# Mutating a minibinder against Immunity protein 8

The target is Immunity protein 8 from Paracoccus.

Target sequence: MRASIKSLDIEGLDDPEAWPEDIEYFAALIVMTIGPDYEDAGEFFSCTVCSPLWFAENVLKTKRLDPSHEDIQHPPKFGRHYLFATRFNEKLIVEAVRHWVTSQEGVDWQDLAVRLSRNLAWEFEDYREYVEAPQ

Starting binder sequence: RLRLALRERSDPGFVKVLVVVPRAIDVDENGRAVLYGSISEYDLGKRRFFLLRVAKISVDPEGKPSFKALASASGAKDLDDAIARLEEMIEAQQ

Modelled complex:
Amino acid sequence: MRASIKSLDIEGLDDPEAWPEDIEYFAALIVMTIGPDYEDAGEFFSCTVCSPLWFAENVLKTKRLDPSHEDIQHPPKFGRHYLFATRFNEKLIVEAVRHWVTSQEGVDWQDLAVRLSRNLAWEFEDYREYVEAPQ
Amino acid sequence: RLRLALRERSDPGFVKVLVVVPRAIDVDENGRAVLYGSISEYDLGKRRFFLLRVAKISVDPEGKPSFKALASASGAKDLDDAIARLEEMIEAQQ
Repeated sequence: MRASIKSLDIEGLDDPEAWPEDIEYFAALIVMTIGPDYEDAGEFFSCTVCSPLWFAENVLKTKRLDPSHEDIQHPPKFGRHYLFATRFNEKLIVEAVRHWVTSQEGVDWQDLAVRLSRNLAWEFEDYREYVEAPQ
Repeated sequence: RLRLALRERSDPGFVKVLVVVPRAIDVDENGRAVLYGSISEYDLGKRRFFLLRVAKISVDPEGKPSFKALASASGAKDLDDAIARLEEMIEAQQ
């Protein structure tokens, strides 16, 4: 079973009609519907495309100061579902995503969706029922 | 009956609010189906960004769940606006 991208949009740019003001300091969300290549339907997947400069400033640097830490440290962090590009180039970003997605194979949709989730946020990968605590 | 699932990602700069809205379900030879809605909130530096999604959750007779994307939208101003828009999107699927 191979994956097909049913839709792809780039969201969250500063100006939805224009490129980022600084092509070396940007972040955007790639929003997709992906499903089996023999069907029209798909499921939601996404990833954050960003520059290393943006990632360092916005993800690796802590915005919450701990008053108990005198030197304000930036602890190491895991990052999930990022696509890194040193410069914003919509064509190259879309080509990289399409190439990787279409190179994935699975024995069924569940297997394929799990493989896609290695780099993409699968909308339902962590689904669980929430139960409110009694009041 | 309404089931509300709240989920927050621990990743810096990203918060996801998960909303499950049950609808009337007809049991057929393929099992039960329910509409599912979600709101994802992202901090992309200069502004918060909300992504709204509606999907169908189906459970086959063997109890295996499946998900089918139905609608998505963006452009909500805040969480209250996102919730209101999501409710409209769910009603539009009925």

All structures and binding effects here are computed rather than measured, so they may be mistaken.

## Step 1: Ala55Ser

Does Ala55Ser, in the binder's third strand, weaken or strengthen its grip on the target?

Prediction: It strengthens it greatly.

Both alanine and serine rest against the target's Phe124. Binder Ile57 now joins them there, while binder Pro12 leaves target Lys77. Serine adds a hydroxyl with little bulk and may help the strand settle around the ring, though the contacts hardly explain so large a gain. This variant becomes the parent sequence, on which the next mutation is made.

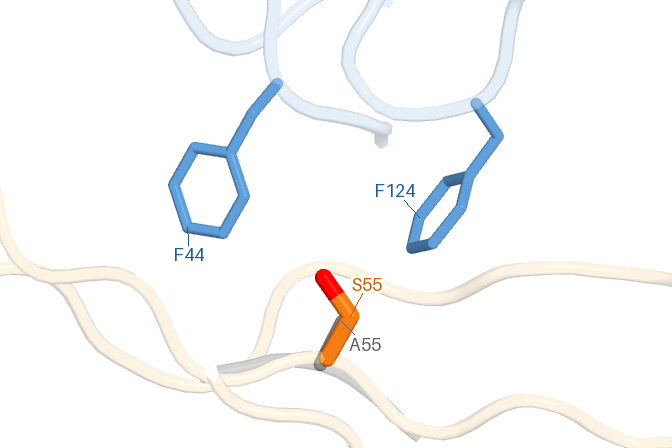
Ala55Ser beside target Phe44 and Phe124, with the old side chain in gray, the new one in orange and target residues in blue. Throughout, dashed lines are the polar contacts of just the one model drawn; the text goes by what most predictions agree on, which may be fewer bonds.

## Step 2: Asp43His

Would Asp43His, in the binder's second strand, be preferred over the parent sequence?

Prediction: No, the parent is expected to bind better.

Aspartate only grazes the target's Trp54, and histidine finds no lasting partner. The binder shifts, making new loop contacts but separating its Ile57 from target Phe124. That rearrangement may matter more than the faint contact lost. Asp43 stays.

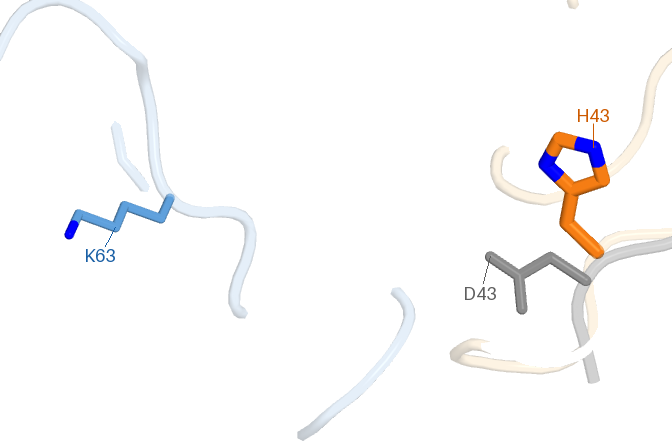
Asp43His, shown with target Lys63.

## Step 3: Phe67Asp

Is Phe67Asp, in the binder's fourth strand, a gain or a loss for binding?

Prediction: Seemingly a large loss.

Phenylalanine nestles among the target's Glu43, Trp122, Phe124 and Tyr127. With aspartate, the binder cannot be placed reliably, so there are no new contacts to read. A short, negative side chain probably makes a poor partner for aromatic rings and a glutamate. The parent keeps Phe67.

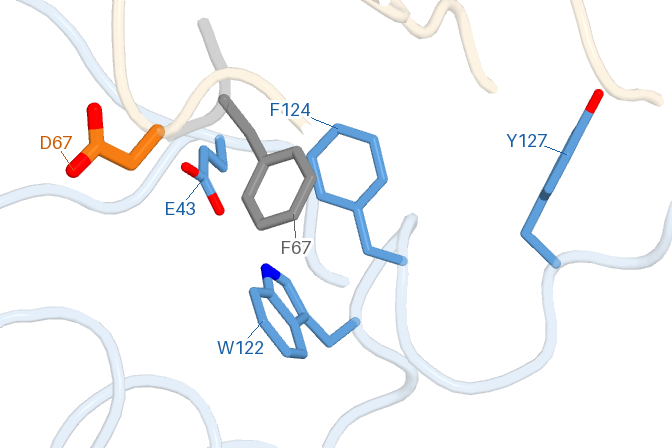
Phe67Asp with target Glu43, Trp122, Phe124 and Tyr127.

## Step 4: Pro22Ser

Does Pro22Ser, in the binder's first strand, loosen or tighten its hold?

Prediction: It tightens it.

Neither residue has a steady contact with the target, but the binder repositions. Its Arg3 reaches target Glu132, its Leu4 meets target Tyr127, and its Pro12 makes a backbone hydrogen bond to target Thr48. Binder Ser38 gives up a hydrogen bond to target Glu123. The benefit looks indirect, perhaps because removing proline relaxes the strand's backbone. Ser22 joins Ser55 in the parent sequence.

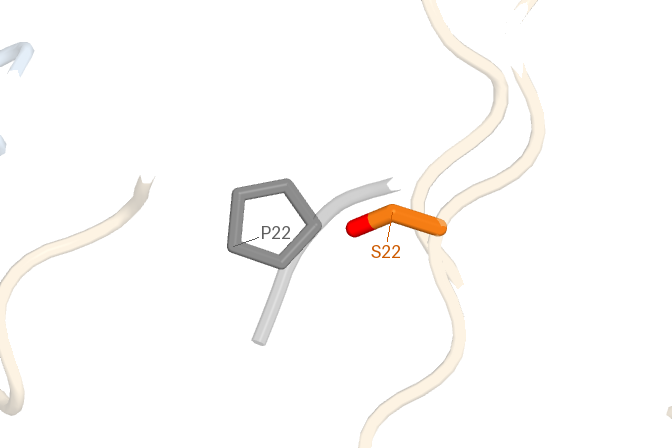
Pro22Ser, with no target residue near enough to draw.

## Step 5: Ser72Gln

Would Ser72Gln, in the binder's fourth strand, engage the target better than the parent sequence?

Prediction: No, the parent has the better modelled binding.

Glutamine keeps serine's contact with target Phe44 and extends to target Val31. Elsewhere, binder Ser38 regains its hydrogen bond, but binder Arg3 and Pro12 let go of target Glu132 and Thr48, respectively. A longer polar side chain may sit awkwardly on this hydrophobic patch, even though it touches more of it. Ser72 stays.

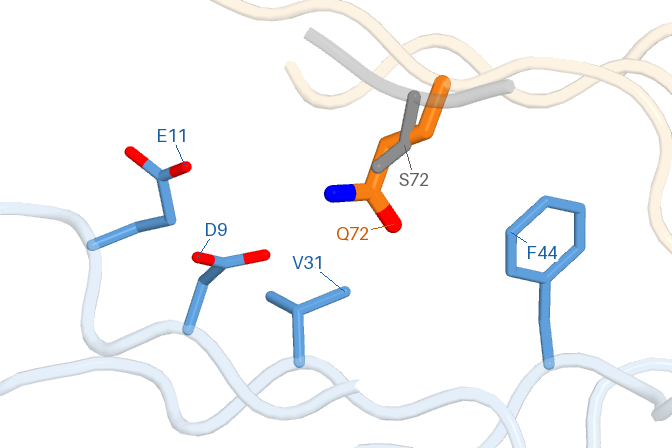
Ser72Gln with target Asp9, Glu11, Val31 and Phe44.

## Step 6: Tyr36Val

Does binding gain or lose from Tyr36Val, in the binder's second strand?

Prediction: It appears to lose.

Tyrosine leans on the target's Phe124, whereas valine makes no stable contact, presumably because it is too short. The binder also moves, pulling its Leu4 off target Tyr127 and its Pro12 off target Thr48. Tyr36 is retained.

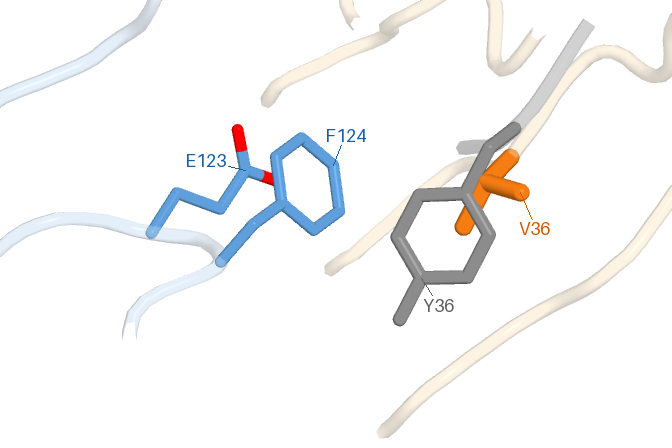
Tyr36Val with target Glu123 and Phe124.

## Step 7: Asp11Ala

Does the binder loop mutation Asp11Ala weaken or strengthen the grip?

Prediction: Neither, the computed grip is essentially unchanged.

Aspartate hydrogen-bonds to the target's Ser46 and touches its Ala121. Alanine instead lies against target Ser46 and Cys47, while binder Arg9 gains a salt bridge to target Asp126. These changes may simply cancel out, and the parent keeps Asp11.

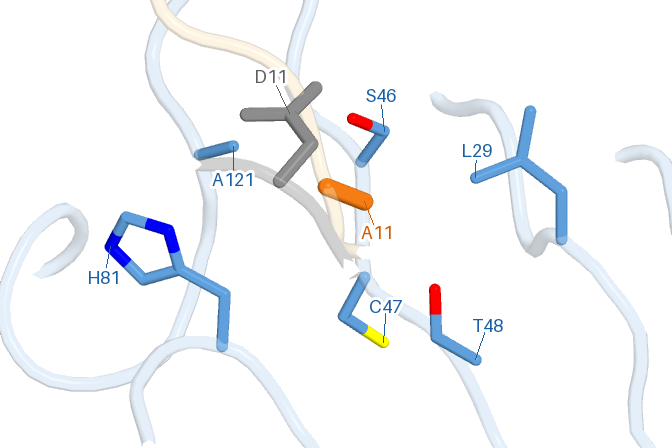
Asp11Ala with target Leu29, Ser46, Cys47, Thr48, His81 and Ala121.

## Step 8: Ala69Thr

Would Ala69Thr, in the binder's fourth strand, be favored over the parent sequence?

Prediction: No, the parent is expected to bind far better.

Alanine fits against the target's Thr33, Glu43 and Phe44, and its backbone hydrogen-bonds to that of target Gly42. Threonine keeps only the backbone bond. Binder Tyr36 and Ser55 also lose target Phe124, and binder Leu51 loses target Val31. The space likely suits a methyl group, with a branched side chain wedging the surfaces apart. Ala69 stays.

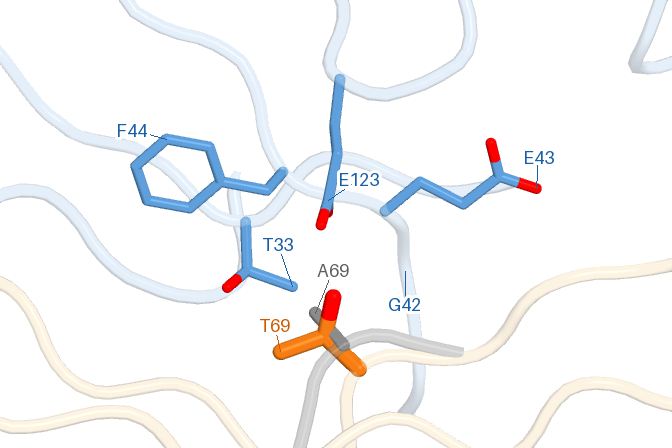
Ala69Thr with target Thr33, Gly42, Glu43, Phe44 and Glu123.

## Step 9: Pro12Trp

Is Pro12Trp, in a binder loop, a gain or a loss for binding?

Prediction: Seemingly a loss.

Proline touches the target's Thr48, His81 and Tyr82, with a backbone hydrogen bond to Thr48. Tryptophan retains only His81. The binder shifts, and its Leu44 loses contact with target Ala27 and Leu29, along with its backbone bond to target Trp54. Compact, rigid proline may hold the loop in a shape that a bulky indole disrupts. Pro12 remains.

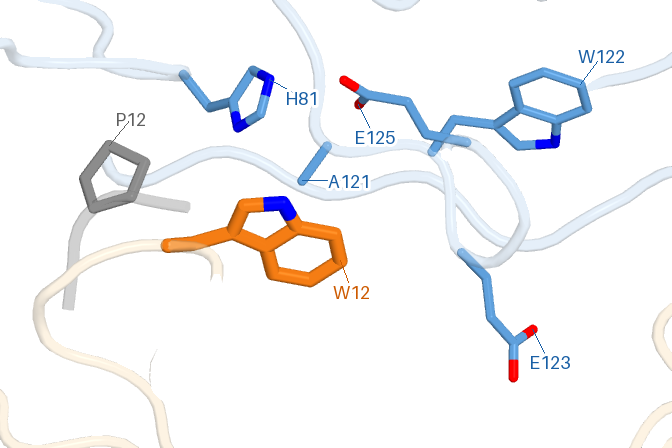
Pro12Trp, with the old binder laid onto the new pose, near target His81, Ala121, Trp122, Glu123 and Glu125.

## Step 10: Ser55Val

Does Ser55Val, back in the binder's third strand, weaken or strengthen its hold?

Prediction: It weakens it sharply.

Serine contacts target Phe124, but valine meets target Phe44 instead. As the binder moves, its Leu4 and Pro12 part from target Tyr127 and Thr48, respectively. Valine branches right beside the backbone, which may crowd this site, and it lacks serine's hydroxyl. Ser55 stays.

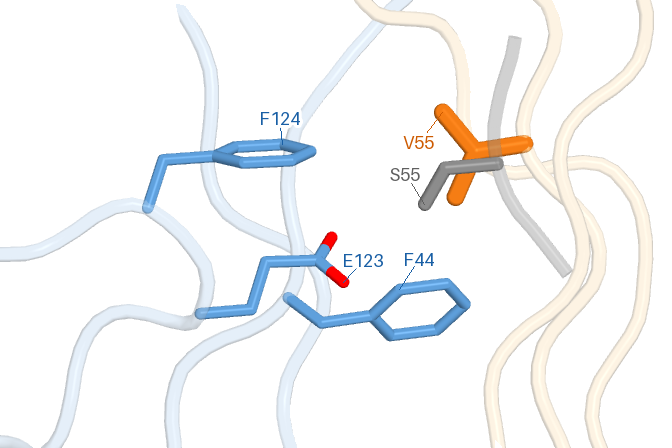
Ser55Val with target Phe44, Glu123 and Phe124.

## Step 11: Lys68Trp

Would Lys68Trp, in the binder's fourth strand, be preferred for engaging the target?

Prediction: No, modelled binding favors the parent sequence.

Both side chains touch the target's Ala41, so the contacts do not explain the difference. Trading a flexible, charged residue for a large ring brings no new partner, and the parent keeps Lys68.

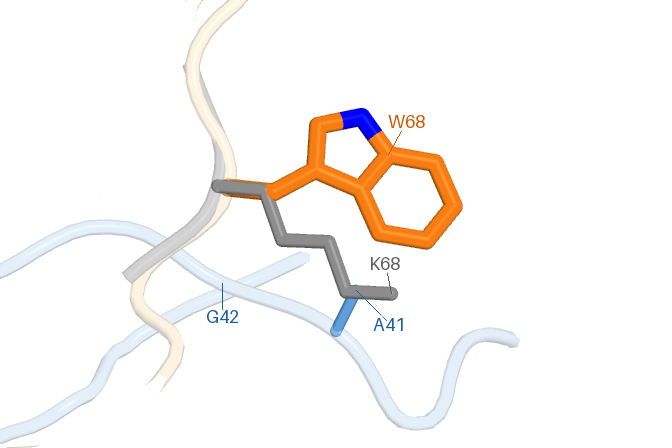
Lys68Trp with target Ala41 and Gly42.

## Step 12: Arg7Phe

Does Arg7Phe, in a binder loop, count as a gain or a loss for binding?

Prediction: Apparently a loss.

Arginine hydrogen-bonds to the backbone of target Glu123 and lies along both that residue and target Asp126. Phenylalanine holds on to nothing, and the binder shifts, again losing the contacts of its Leu4 with target Tyr127 and its Pro12 with target Thr48. This acidic stretch probably suits a positive hydrogen-bond donor better than a nonpolar ring. Arg7 stays.

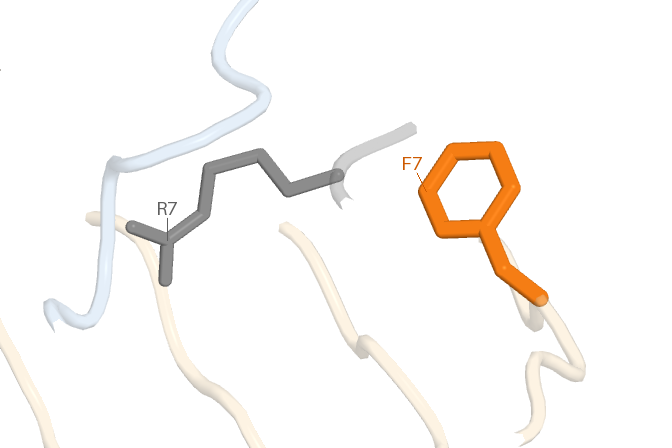
Arg7Phe, with the old binder laid onto the new pose and no target residue close enough to show.

## Step 13: Leu44Phe

Does the binder loop mutation Leu44Phe loosen or tighten the grip?

Prediction: Neither, it stays about the same.

Both residues sit against the target's Ala27, Ala28, Leu29 and Trp54. Phenylalanine adds target Thr48 but lacks leucine's backbone hydrogen bond to Trp54. Binder Phe14 picks up target Trp54, Val59 and Tyr82, while binder Pro12 releases target Thr48 and His81. This hydrophobic patch seems to accept either arrangement, and Leu44 is kept.

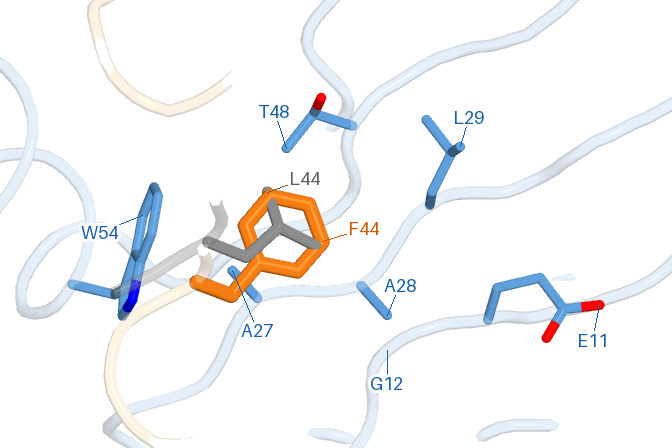
Leu44Phe with target Glu11, Gly12, Ala27, Ala28, Leu29, Thr48 and Trp54.

## Step 14: Ser55Met

Would Ser55Met, in the binder's third strand, be favored over the parent sequence?

Prediction: No, the parent is expected to bind better.

Methionine keeps serine's contact with target Phe124 and adds target Phe44 and Glu123. However, binder Tyr36 loses Phe124, binder Leu4 loses target Tyr127, and binder Arg32 loses its salt bridge to target Glu129. The extra bulk may displace these contacts, with methionine's flexibility making it less costly than valine. Since alanine also trails serine, polarity probably matters alongside size. Ser55 remains.

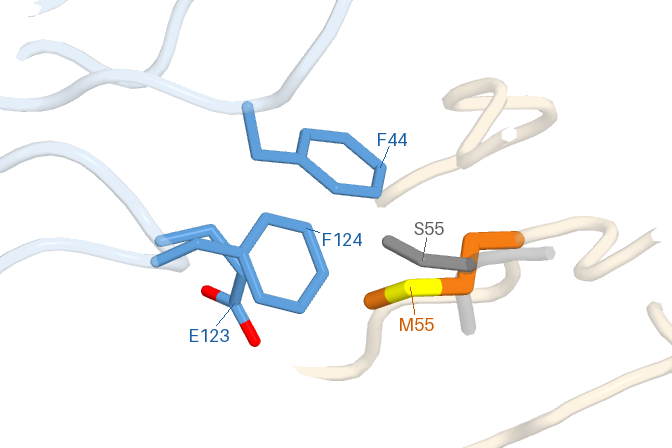
Ser55Met with target Phe44, Glu123 and Phe124.

## Step 15: Phe67Tyr

Is Phe67Tyr, in the binder's fourth strand, a gain or a loss for binding?

Prediction: Seemingly a loss.

Tyrosine still meets the target's Glu43 and Phe124 but no longer its Tyr127. Binder Pro65 also loses Tyr127, and the salt bridge from binder Arg32 to target Glu129 breaks. Keeping the ring costs less than aspartate did on an earlier parent, but the added hydroxyl may nudge the target's loop away. Phe67 stays.

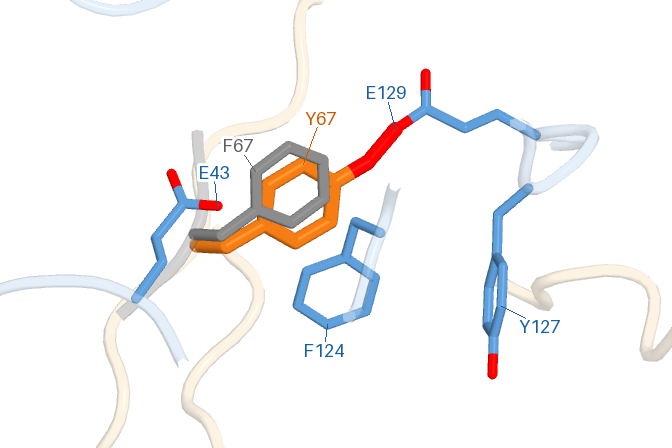
Phe67Tyr with target Glu43, Phe124, Tyr127 and Glu129.

## Step 16: Tyr36Asn

Does Tyr36Asn, in the binder's second strand, weaken or strengthen its grip?

Prediction: It weakens it.

Asparagine merely brushes target Phe124, where tyrosine makes steady contact. The binder shifts, and its Arg3, Leu4 and Pro12 lose links to target Glu132, Tyr127 and Thr48, respectively. As with valine, a shorter side chain seems unable to stand in for the aromatic ring. The parent keeps Tyr36.

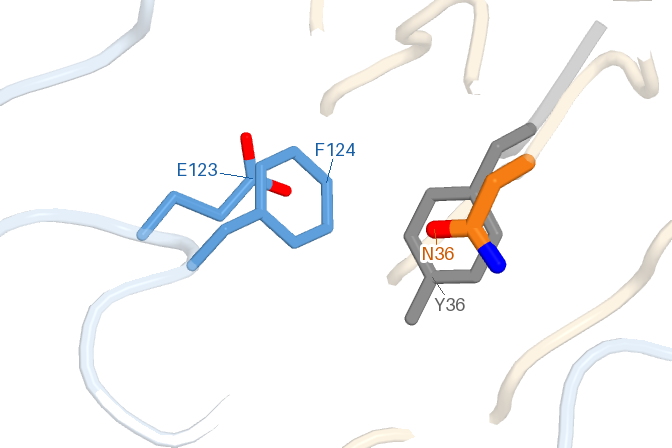
Tyr36Asn with target Glu123 and Phe124.

## The final design: Pro22Ser/Ala55Ser

The best design overall carries Pro22Ser/Ala55Ser. It is predicted to bind far better than the starting binder, and its interface is modelled with confidence.

Final sequence: RLRLALRERSDPGFVKVLVVVSRAIDVDENGRAVLYGSISEYDLGKRRFFLLRVSKISVDPEGKPSFKALASASGAKDLDDAIARLEEMIEAQQ

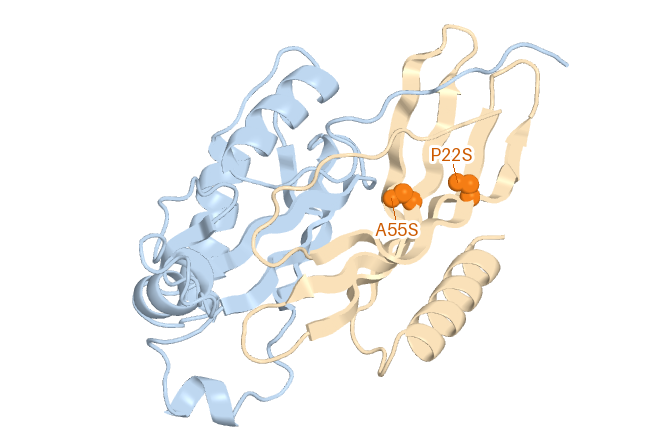
The whole final complex, with the target in pale blue, the binder in pale orange and the Pro22Ser/Ala55Ser side chains as orange spheres.

## What this target wants from a binder

The predictions favor a binder that surrounds the target's Phe124 and Tyr127 with aromatic and hydrophobic side chains, notably Phe67 and Tyr36, supported by Ile57. Small residues suit the seemingly tight spots on the binder, with serine at 55 and alanine at 69, where the backbone pairs with target Gly42. Serine is also preferred to glutamine at binder position 72, and to proline at 22, away from the interface.

In the binder's loops, the predictions favor Arg7 beside the target's acidic stretch, a compact Pro12, and either leucine or phenylalanine at 44 against the patch around target Leu29. Binder position 11 accepts aspartate or alanine.

The changes to avoid most are aspartate at binder position 67 and branched side chains at 55 or 69. Shortening Tyr36, adding a hydroxyl to Phe67, or placing tryptophan at 12 or 68 also lowers predicted binding. A larger side chain can touch more of the target while costing contacts elsewhere, so each mutation needs to be judged across the whole interface.